# Reshaping a nanobody against a PilZ domain protein

The starting design is a 115-residue nanobody that lies across strands and helices of a PilZ domain-containing protein from Terriglobus roseus. All structures and binding effects here are computed, and none has been tested experimentally.

Target sequence: MADKFQHEPAQPQIRLQGFTHSQHAVLLPRLTRAIDVAGGWVLRRRVLSATAVELSIELQFPALPEIYGALLGCGLQLTRDSHHALSERCNCSLHMRPRRGTSSYLLIRLEVHFRPEPIQPLDPTRP

Starting nanobody, numbered sequentially without an antibody scheme: QVQLVESGGGLVQAGGSLRLSCAASGFTLSEYSNYWYRQAPGKEREWVAAISVVYDSAEYADSVKGRFTISRDNAKNTVYLQMNSLKPEDTAVYYCYVRDGRKYWGQGTQVTVSA

In silico complex, binder last:
């Protein structure tokens, strides 16, 4: 646990985009906890607009499949390109050796876009 | 210009307390996870405490757990390290730190704990 704070990584970056109908105040703490449990760490939250934030997430490369699962488990809907980037790198994690002195750490820049829920008629079963 | 400036260090007797402050200028600390590190003479810099950018989850090195508390005041753009039950082994220069691809260190504040 503490070891992830001792390193000074130089790392490649992946840019991801996803959206959610969840509220900012509900999703971001949940997502951060799930990322922490999965072996990652949120370095920065940057406001991009009234409806979008960017999270900078640091992780050791072998934790990437768990991070991918954490993003999906929180209900974040990733773009096709984001799914491709994650799937490709998860597949390569078993074959990726330090062949050019590549750092074992990865930096994810994740854009989270908050979209309003679609307008619906009143549901008589909801409060 | 982006700066982190630590303060609050000094000389204190074993068992005493100090509160360190880290004030930021040129950027907003509440956007970053914040860290404290320390370096004793002749030793490698070591991690001490961290606080998450999104919620109040704090983590501590085993050597300080239960004695030190990291906290943040977003209105003052300042991070704190409350150090209680100080030991001579805590003598070091203390640094606040943030990163986001780039690394930002303060200049450090000296803490000296006498027996």
């Amino acid at each position: 646990m503490a070891d992830k704070f001792q390193h000074e990584p130089a790392q490649p970056q992946i840019r991801l985009q996803g959206f959610t109908h969840s509220q900012h105040a509900v999703l971001l703490p949940r997502l951060t906890r799930a990322i922490d449990v999965a072996g990652g760490w949120v370095l920065r939250r940057r406001v991009l607009s009234a409806t979008a934030v960017e999270l900078s997430i640091e992780l050791q490369f072998p934790a990437l499949p768990e991070i991918y699962g954490a993003l999906l488990g929180c209900g974040l809907q990733l773009t096709r390109d984001s799914h491709h980037a994650l799937s490709e790198r998860c597949n390569c994690s078993l074959h990726m050796r330090p062949r050019r002195g590549t750092s074992s750490y990865l930096l994810i820049r994740l854009e989270v876009h908050f979209r309003p829920e679609p307008i619906q008629p009143l549901d008589p079963t909801r409060p | 210009q982006v700066q982190l400036v630590e303060s609050g260090g000094g000389l204190v007797q074993a068992g005493g307390s100090l509160r360190l402050s880290c004030a930021a200028s040129g950027f907003t600390l509440s956007e970053y996870s914040n860290y404290w590190y320390r370096q004793a003479p002749g030793k490698e810099r070591e991690w001490v405490a961290a606080i998450s950018v999104v919620y109040d989850s704090a983590e501590y090195a085993d050597s300080v757990k239960g004695r030190f508390t990291i906290s943040r005041d977003n209105a003052k753009n300042t991070v704190y390290l409350q150090m209680n039950s100080l030991k001579p082994e805590d003598t070091a220069v203390y640094y606040c730190y943030v990163r986001d691809g780039r690394k930002y260190w303060g200049q450090g504040t000296q803490v000296t704990v006498s027996a």

In the first binding loop, CDR1, Glu31 and Ser33 form backbone hydrogen bonds with the target strand carrying Leu43 and Arg45. CDR2 rests Val54 and Tyr55 on the target helix around Thr32. In CDR3, Arg99 forms a salt bridge with target Glu58, while Asp100 pairs with target Arg44 and Arg109. Framework residues Tyr37 and Trp47 cover target Phe5.

Each design changes the nanobody and is compared with the baseline, the best design so far.

## Design 1: valine 54 to leucine, aspartate 100 to tyrosine

Per the model, binding after these changes falls far below the baseline. Val54 normally packs on target Leu28, Pro29 and Thr32, and Asp100 sits between target arginines. The variant has no reliable pose. Neutral tyrosine cannot replace the salt bridges, a plausible cause, though leucine may contribute.

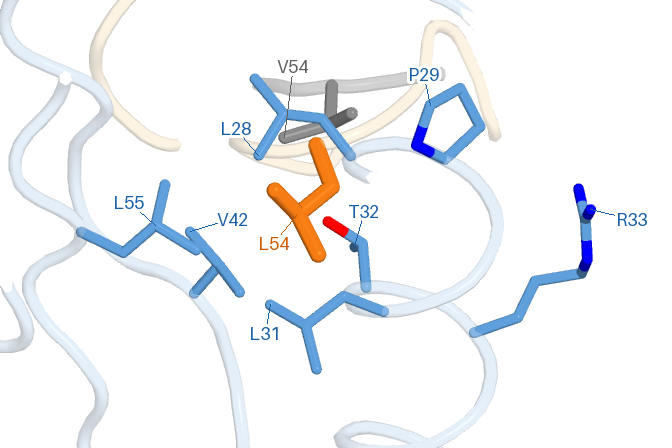
Valine 54 to leucine, overlaid on the baseline pose near target Leu28, Pro29 and Thr32, with the old side chain gray, the new orange and the target blue. These views use one predicted model apiece and draw its polar contacts as dashes; the discussion ignores those that don't recur across predictions.

## Design 2: isoleucine 51 to phenylalanine, arginine 99 to isoleucine

In this variant, predicted recognition of the target is far poorer, and its placement is uncertain. Baseline Ile51 only grazes target Trp41, whereas Arg99 lies against target Leu43 and pairs with Glu58. Isoleucine lacks both the reach and the charge, making position 99 the likelier culprit.

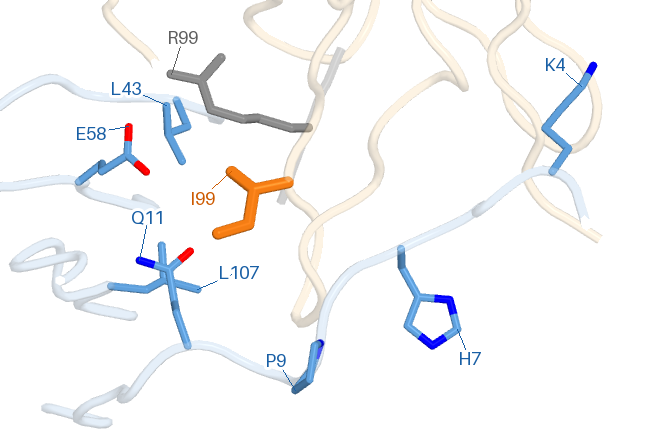
Arginine 99 to isoleucine, near target Leu43 and Glu58.

## Design 3: glutamate 31 to arginine, valine 54 to leucine, tyrosine 55 to leucine

By the model's reckoning, this variant is a much weaker binder than the baseline, with no dependable pose. Arginine puts a positive charge where Glu31 pairs with target Arg44, while the leucines alter the packing on target Pro29 and Thr32. Repulsion, poor fit or both could be responsible.

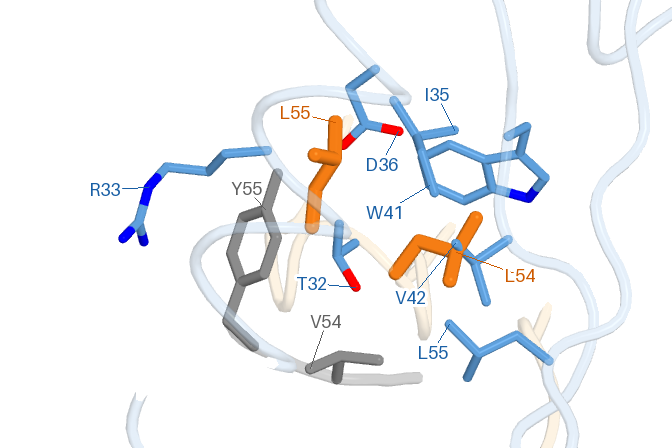
Valine 54 and tyrosine 55 to leucine, overlaid on the baseline pose near target Thr32, Arg33 and Asp36.

## Design 4: tyrosine 32 to tryptophan, serine 52 to glycine

Carrying these changes, the nanobody is improved in predicted binding and becomes the baseline. Trp32 still packs on target Arg44 but loses tyrosine's hydrogen bond. Gly52 gives up serine's faint contact with target Thr32 and Trp41. A broader ring may suit the arginine, or glycine may relax CDR2; their effects are not separated.

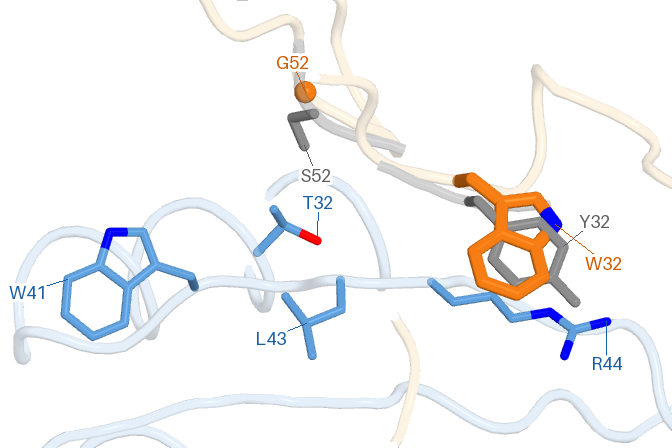
Tyrosine 32 to tryptophan and serine 52 to glycine, with target Thr32, Trp41 and Arg44.

## Design 5: tyrosine 55 to phenylalanine, arginine 99 to methionine

The modeled interaction loses much of the baseline's strength, and no trustworthy pose emerges. Phenylalanine lacks the hydroxyl with which Tyr55 now bonds to target Asp36. Methionine could cover target Leu43 but cannot form the salt bridge to Glu58. Either missing polar group might explain the loss.

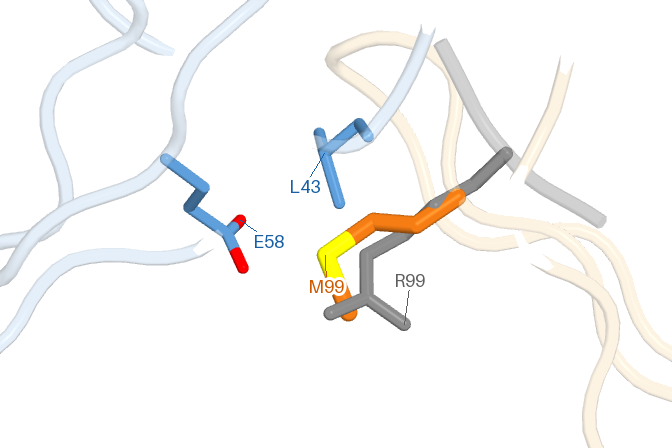
Arginine 99 to methionine, beside target Leu43 and Glu58.

## Design 6: tyrosine 35 to phenylalanine

Per the model, binding moves upward, and Phe35 is carried forward. In the current baseline, Tyr35 only brushes target Leu43; phenylalanine packs against both Leu43 and Phe5. This single change isolates the hydroxyl, whose removal probably lets the CDR1 ring settle between the hydrophobic side chains.

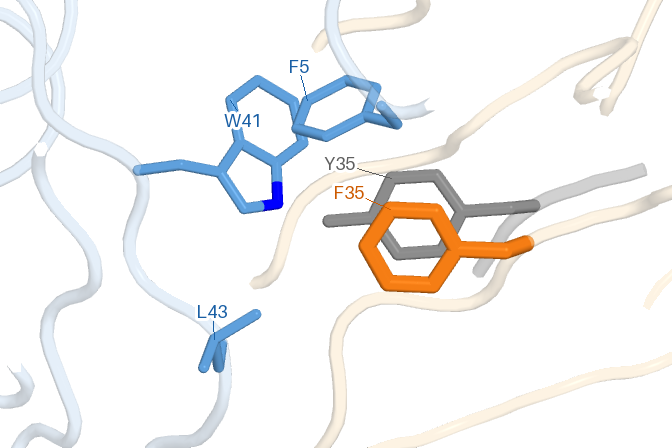
Tyrosine 35 to phenylalanine, among target Phe5, Trp41 and Leu43.

## Design 7: glutamate 31 to threonine, phenylalanine 35 to isoleucine, tyrosine 55 to aspartate

Predicted recognition is far poorer in this variant, which finds no convincing pose. Glu31 binds the target through its backbone here, so threonine might be tolerated. More suspect are the lost rings: Phe35 against target Phe5 and Leu43, and Tyr55 against target Thr32 and Arg33. Aspartate also brings negative charge near target Asp36.

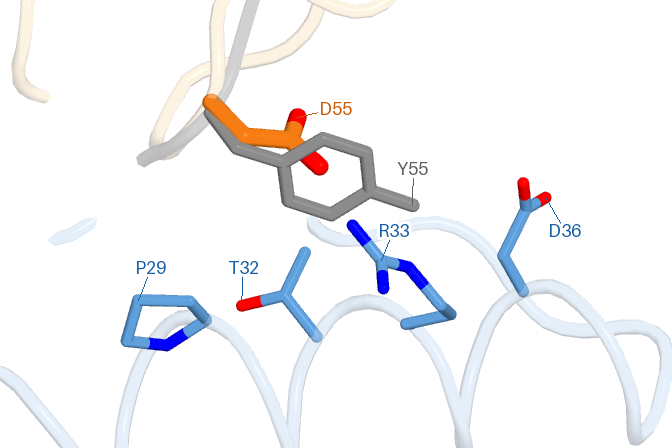
Tyrosine 55 to aspartate, overlaid on the baseline pose near target Thr32, Arg33 and Asp36.

## Design 8: valine 54 to isoleucine

By the model's reckoning, this variant is about as good a binder as the baseline, which stays. Isoleucine keeps valine's packing on target Leu28, Pro29 and Thr32 and also reaches Arg45. Elsewhere, nanobody Lys103 loses its salt bridge to target Glu8 and packs on Pro9. The extra carbon fits without evident benefit.

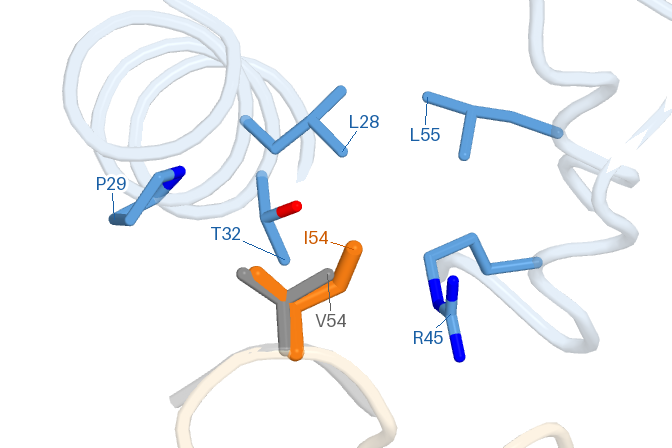
Valine 54 to isoleucine, with target Leu28, Pro29, Thr32 and Arg45.

## Design 9: glutamate 31 to serine, phenylalanine 35 to leucine, aspartate 100 to arginine

With these changes, the nanobody is severely impaired in predicted binding and cannot be placed reliably. Replacing Asp100 with arginine probably turns attraction to target Arg44 and Arg109 into repulsion. Leucine also removes the ring against target Phe5, while serine could retain the backbone bond at 31. No single cause is isolated.

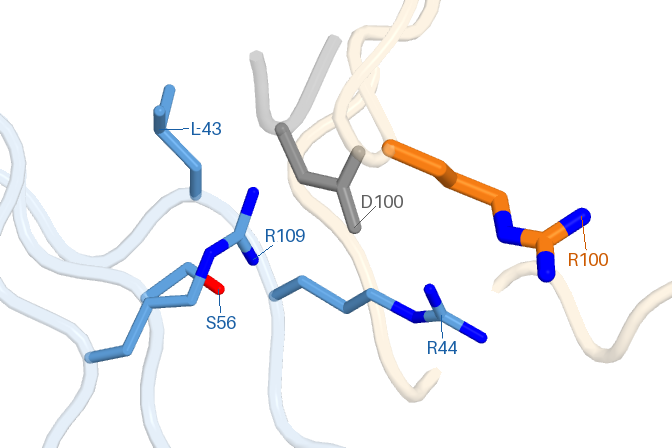
Aspartate 100 to arginine, overlaid on the baseline pose near target Arg44 and Arg109.

## Design 10: tryptophan 32 to tyrosine, isoleucine 51 to phenylalanine, glutamate 59 to tryptophan

The modeled interaction roughly keeps its strength, so the baseline stands. Tyr32 regains its hydrogen bond to target Arg44, which also pairs with nanobody Glu31 again. Phe51 makes no lasting contact, and Trp59 trades glutamate's packing on target Trp41 for a glancing touch on Asp36. Tolerance of Phe51 here strengthens the suspicion that losing Arg99 harmed design 2.

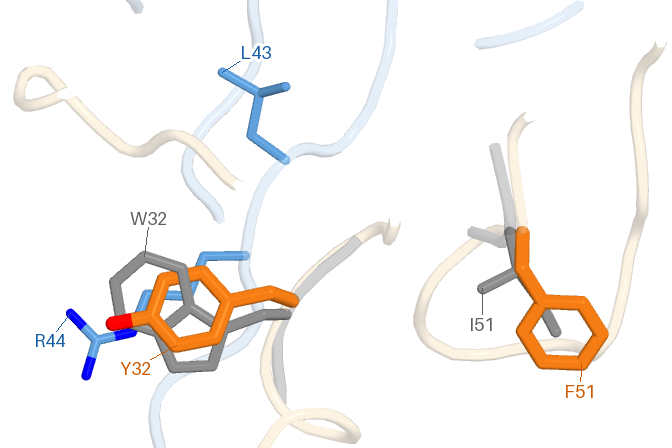
Tryptophan 32 to tyrosine and isoleucine 51 to phenylalanine, with target Leu43 and Arg44.

## Design 11: phenylalanine 35 to asparagine, alanine 50 to leucine, isoleucine 51 to phenylalanine

Per the model, binding drops sharply. Phe35 and Ala50 both pack on target Phe5 in the baseline; now the pose shifts, and none of the new side chains holds a steady contact. Polar asparagine probably suits this hydrophobic patch poorly, and leucine may be too bulky for alanine's place.

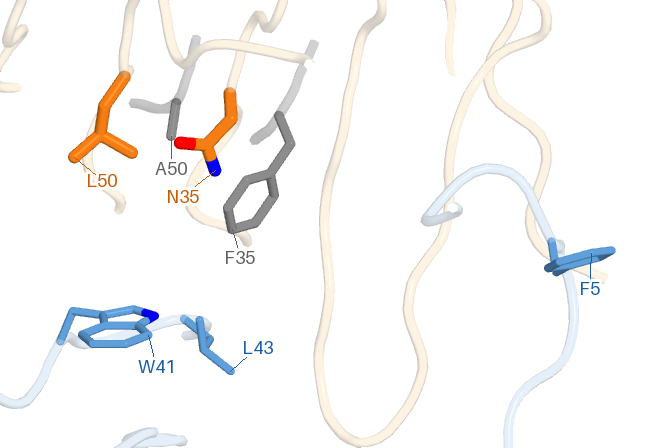
Phenylalanine 35 to asparagine and alanine 50 to leucine, near target Phe5, Trp41 and Leu43.

## Design 12: valine 53 to threonine, glutamate 59 to aspartate, arginine 99 to tyrosine

Predicted recognition is much poorer, leaving the pose unresolved. Threonine adds polarity where Val53 packs on target Val42, and aspartate shortens the side chain lying on target Trp41. Tyrosine removes the charge facing target Glu58, a recurring suspect, although Arg99 is again not changed alone.

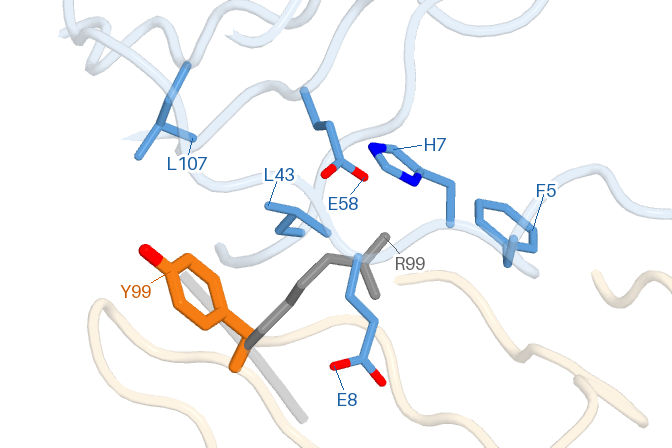
Arginine 99 to tyrosine, overlaid on the baseline pose near target Leu43 and Glu58.

## Design 13: tryptophan 32 to tyrosine, serine 33 to alanine, valine 54 to isoleucine

By the model's reckoning, this variant binds about as well as the baseline and does not replace it. Ala33 loses serine's hydrogen bonds to target Trp41 and Val42 but keeps its backbone bond and packing with Leu43. Tyr32 again bonds to target Arg44, and Ile54 reaches Arg45. Serine's hydroxyl seems dispensable, unless these gains mask its loss.

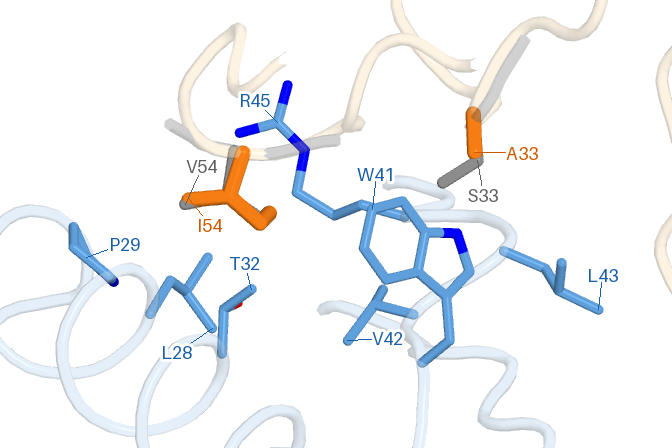
Valine 54 to isoleucine and serine 33 to alanine, with target Pro29, Trp41, Leu43 and Arg45.

## Design 14: serine 33 to glycine, glycine 101 to aspartate

Carrying this pair, the nanobody is impaired in predicted binding and is set aside. Gly33 retains only the backbone bond to target Leu43, losing the packing that alanine preserves. Asp101 turns a marginal contact into a salt bridge with target Arg109, but nanobody Asp100 loses its backbone bond to that residue. Lost packing or a disturbed CDR3 may outweigh the new charge pair.

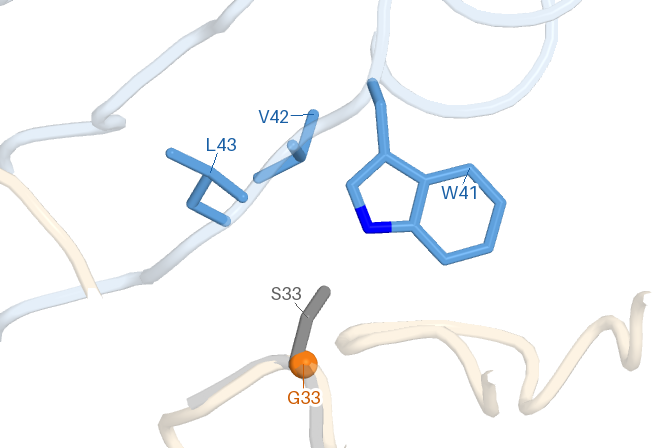
Serine 33 to glycine, beside target Trp41, Val42 and Leu43.

## Design 15: asparagine 34 to alanine, valine 54 to isoleucine, serine 57 to arginine

The modeled interaction gains strength over the baseline, and all three changes are kept. Where Ser57 only skims target Trp41, Arg57 packs on Asp36 and forms a salt bridge with it. Ile54 again reaches target Arg45 but makes little difference alone. The new bridge is the likeliest explanation, though Ala34, which like asparagine has no steady target contact, could help indirectly.

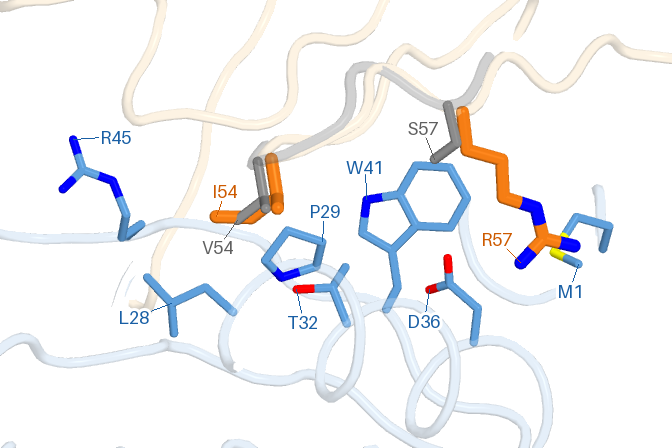
Valine 54 to isoleucine and serine 57 to arginine, with target Thr32, Asp36 and Arg45.

## The final design and what the target asks of it

Design 15 is the best overall, with a confidently modeled interface and far better predicted binding than the start. It carries Trp32, Ala34, Phe35, Gly52, Ile54 and Arg57.

Final sequence: QVQLVESGGGLVQAGGSLRLSCAASGFTLSEWSAFWYRQAPGKEREWVAAIGVIYDRAEYADSVKGRFTISRDNAKNTVYLQMNSLKPEDTAVYYCYVRDGRKYWGQGTQVTVSA

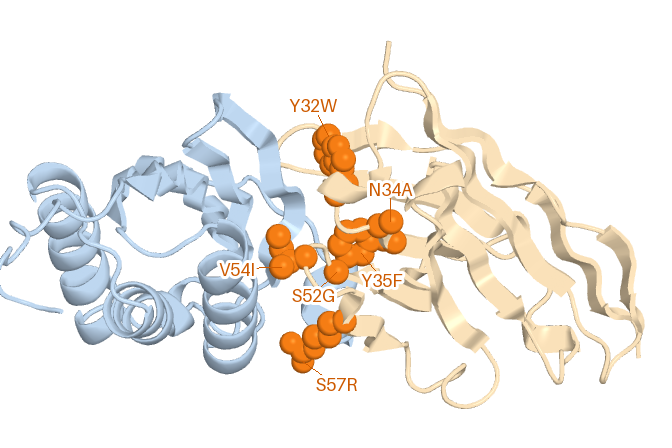
The final complex, with the target pale blue, the nanobody pale orange and side chains differing from the start as orange spheres.

The predictions favor a hydrophobic center on target Phe5 and Leu43, supplied by nanobody Phe35 with Trp47 and small Ala50 alongside. Phenylalanine over tyrosine at 35 is the clearest isolated gain. Along the target strand, they favor CDR1's backbone pairing, serine or alanine at 33, and tryptophan or tyrosine at 32 against target Arg44. On the helix, valine or isoleucine suits position 54, next to Tyr55.

Around this center, they favor complementary charges: Arg57 toward target Asp36, Arg99 toward target Glu58, and Asp100 toward target Arg44 and Arg109. Designs that replace Arg99, Asp100 or Tyr55, remove the ring at 35, or put glycine at 33 or leucine at 54 all fare worse in the model. These changes always come with others, so each is a risk to avoid rather than a proven cause.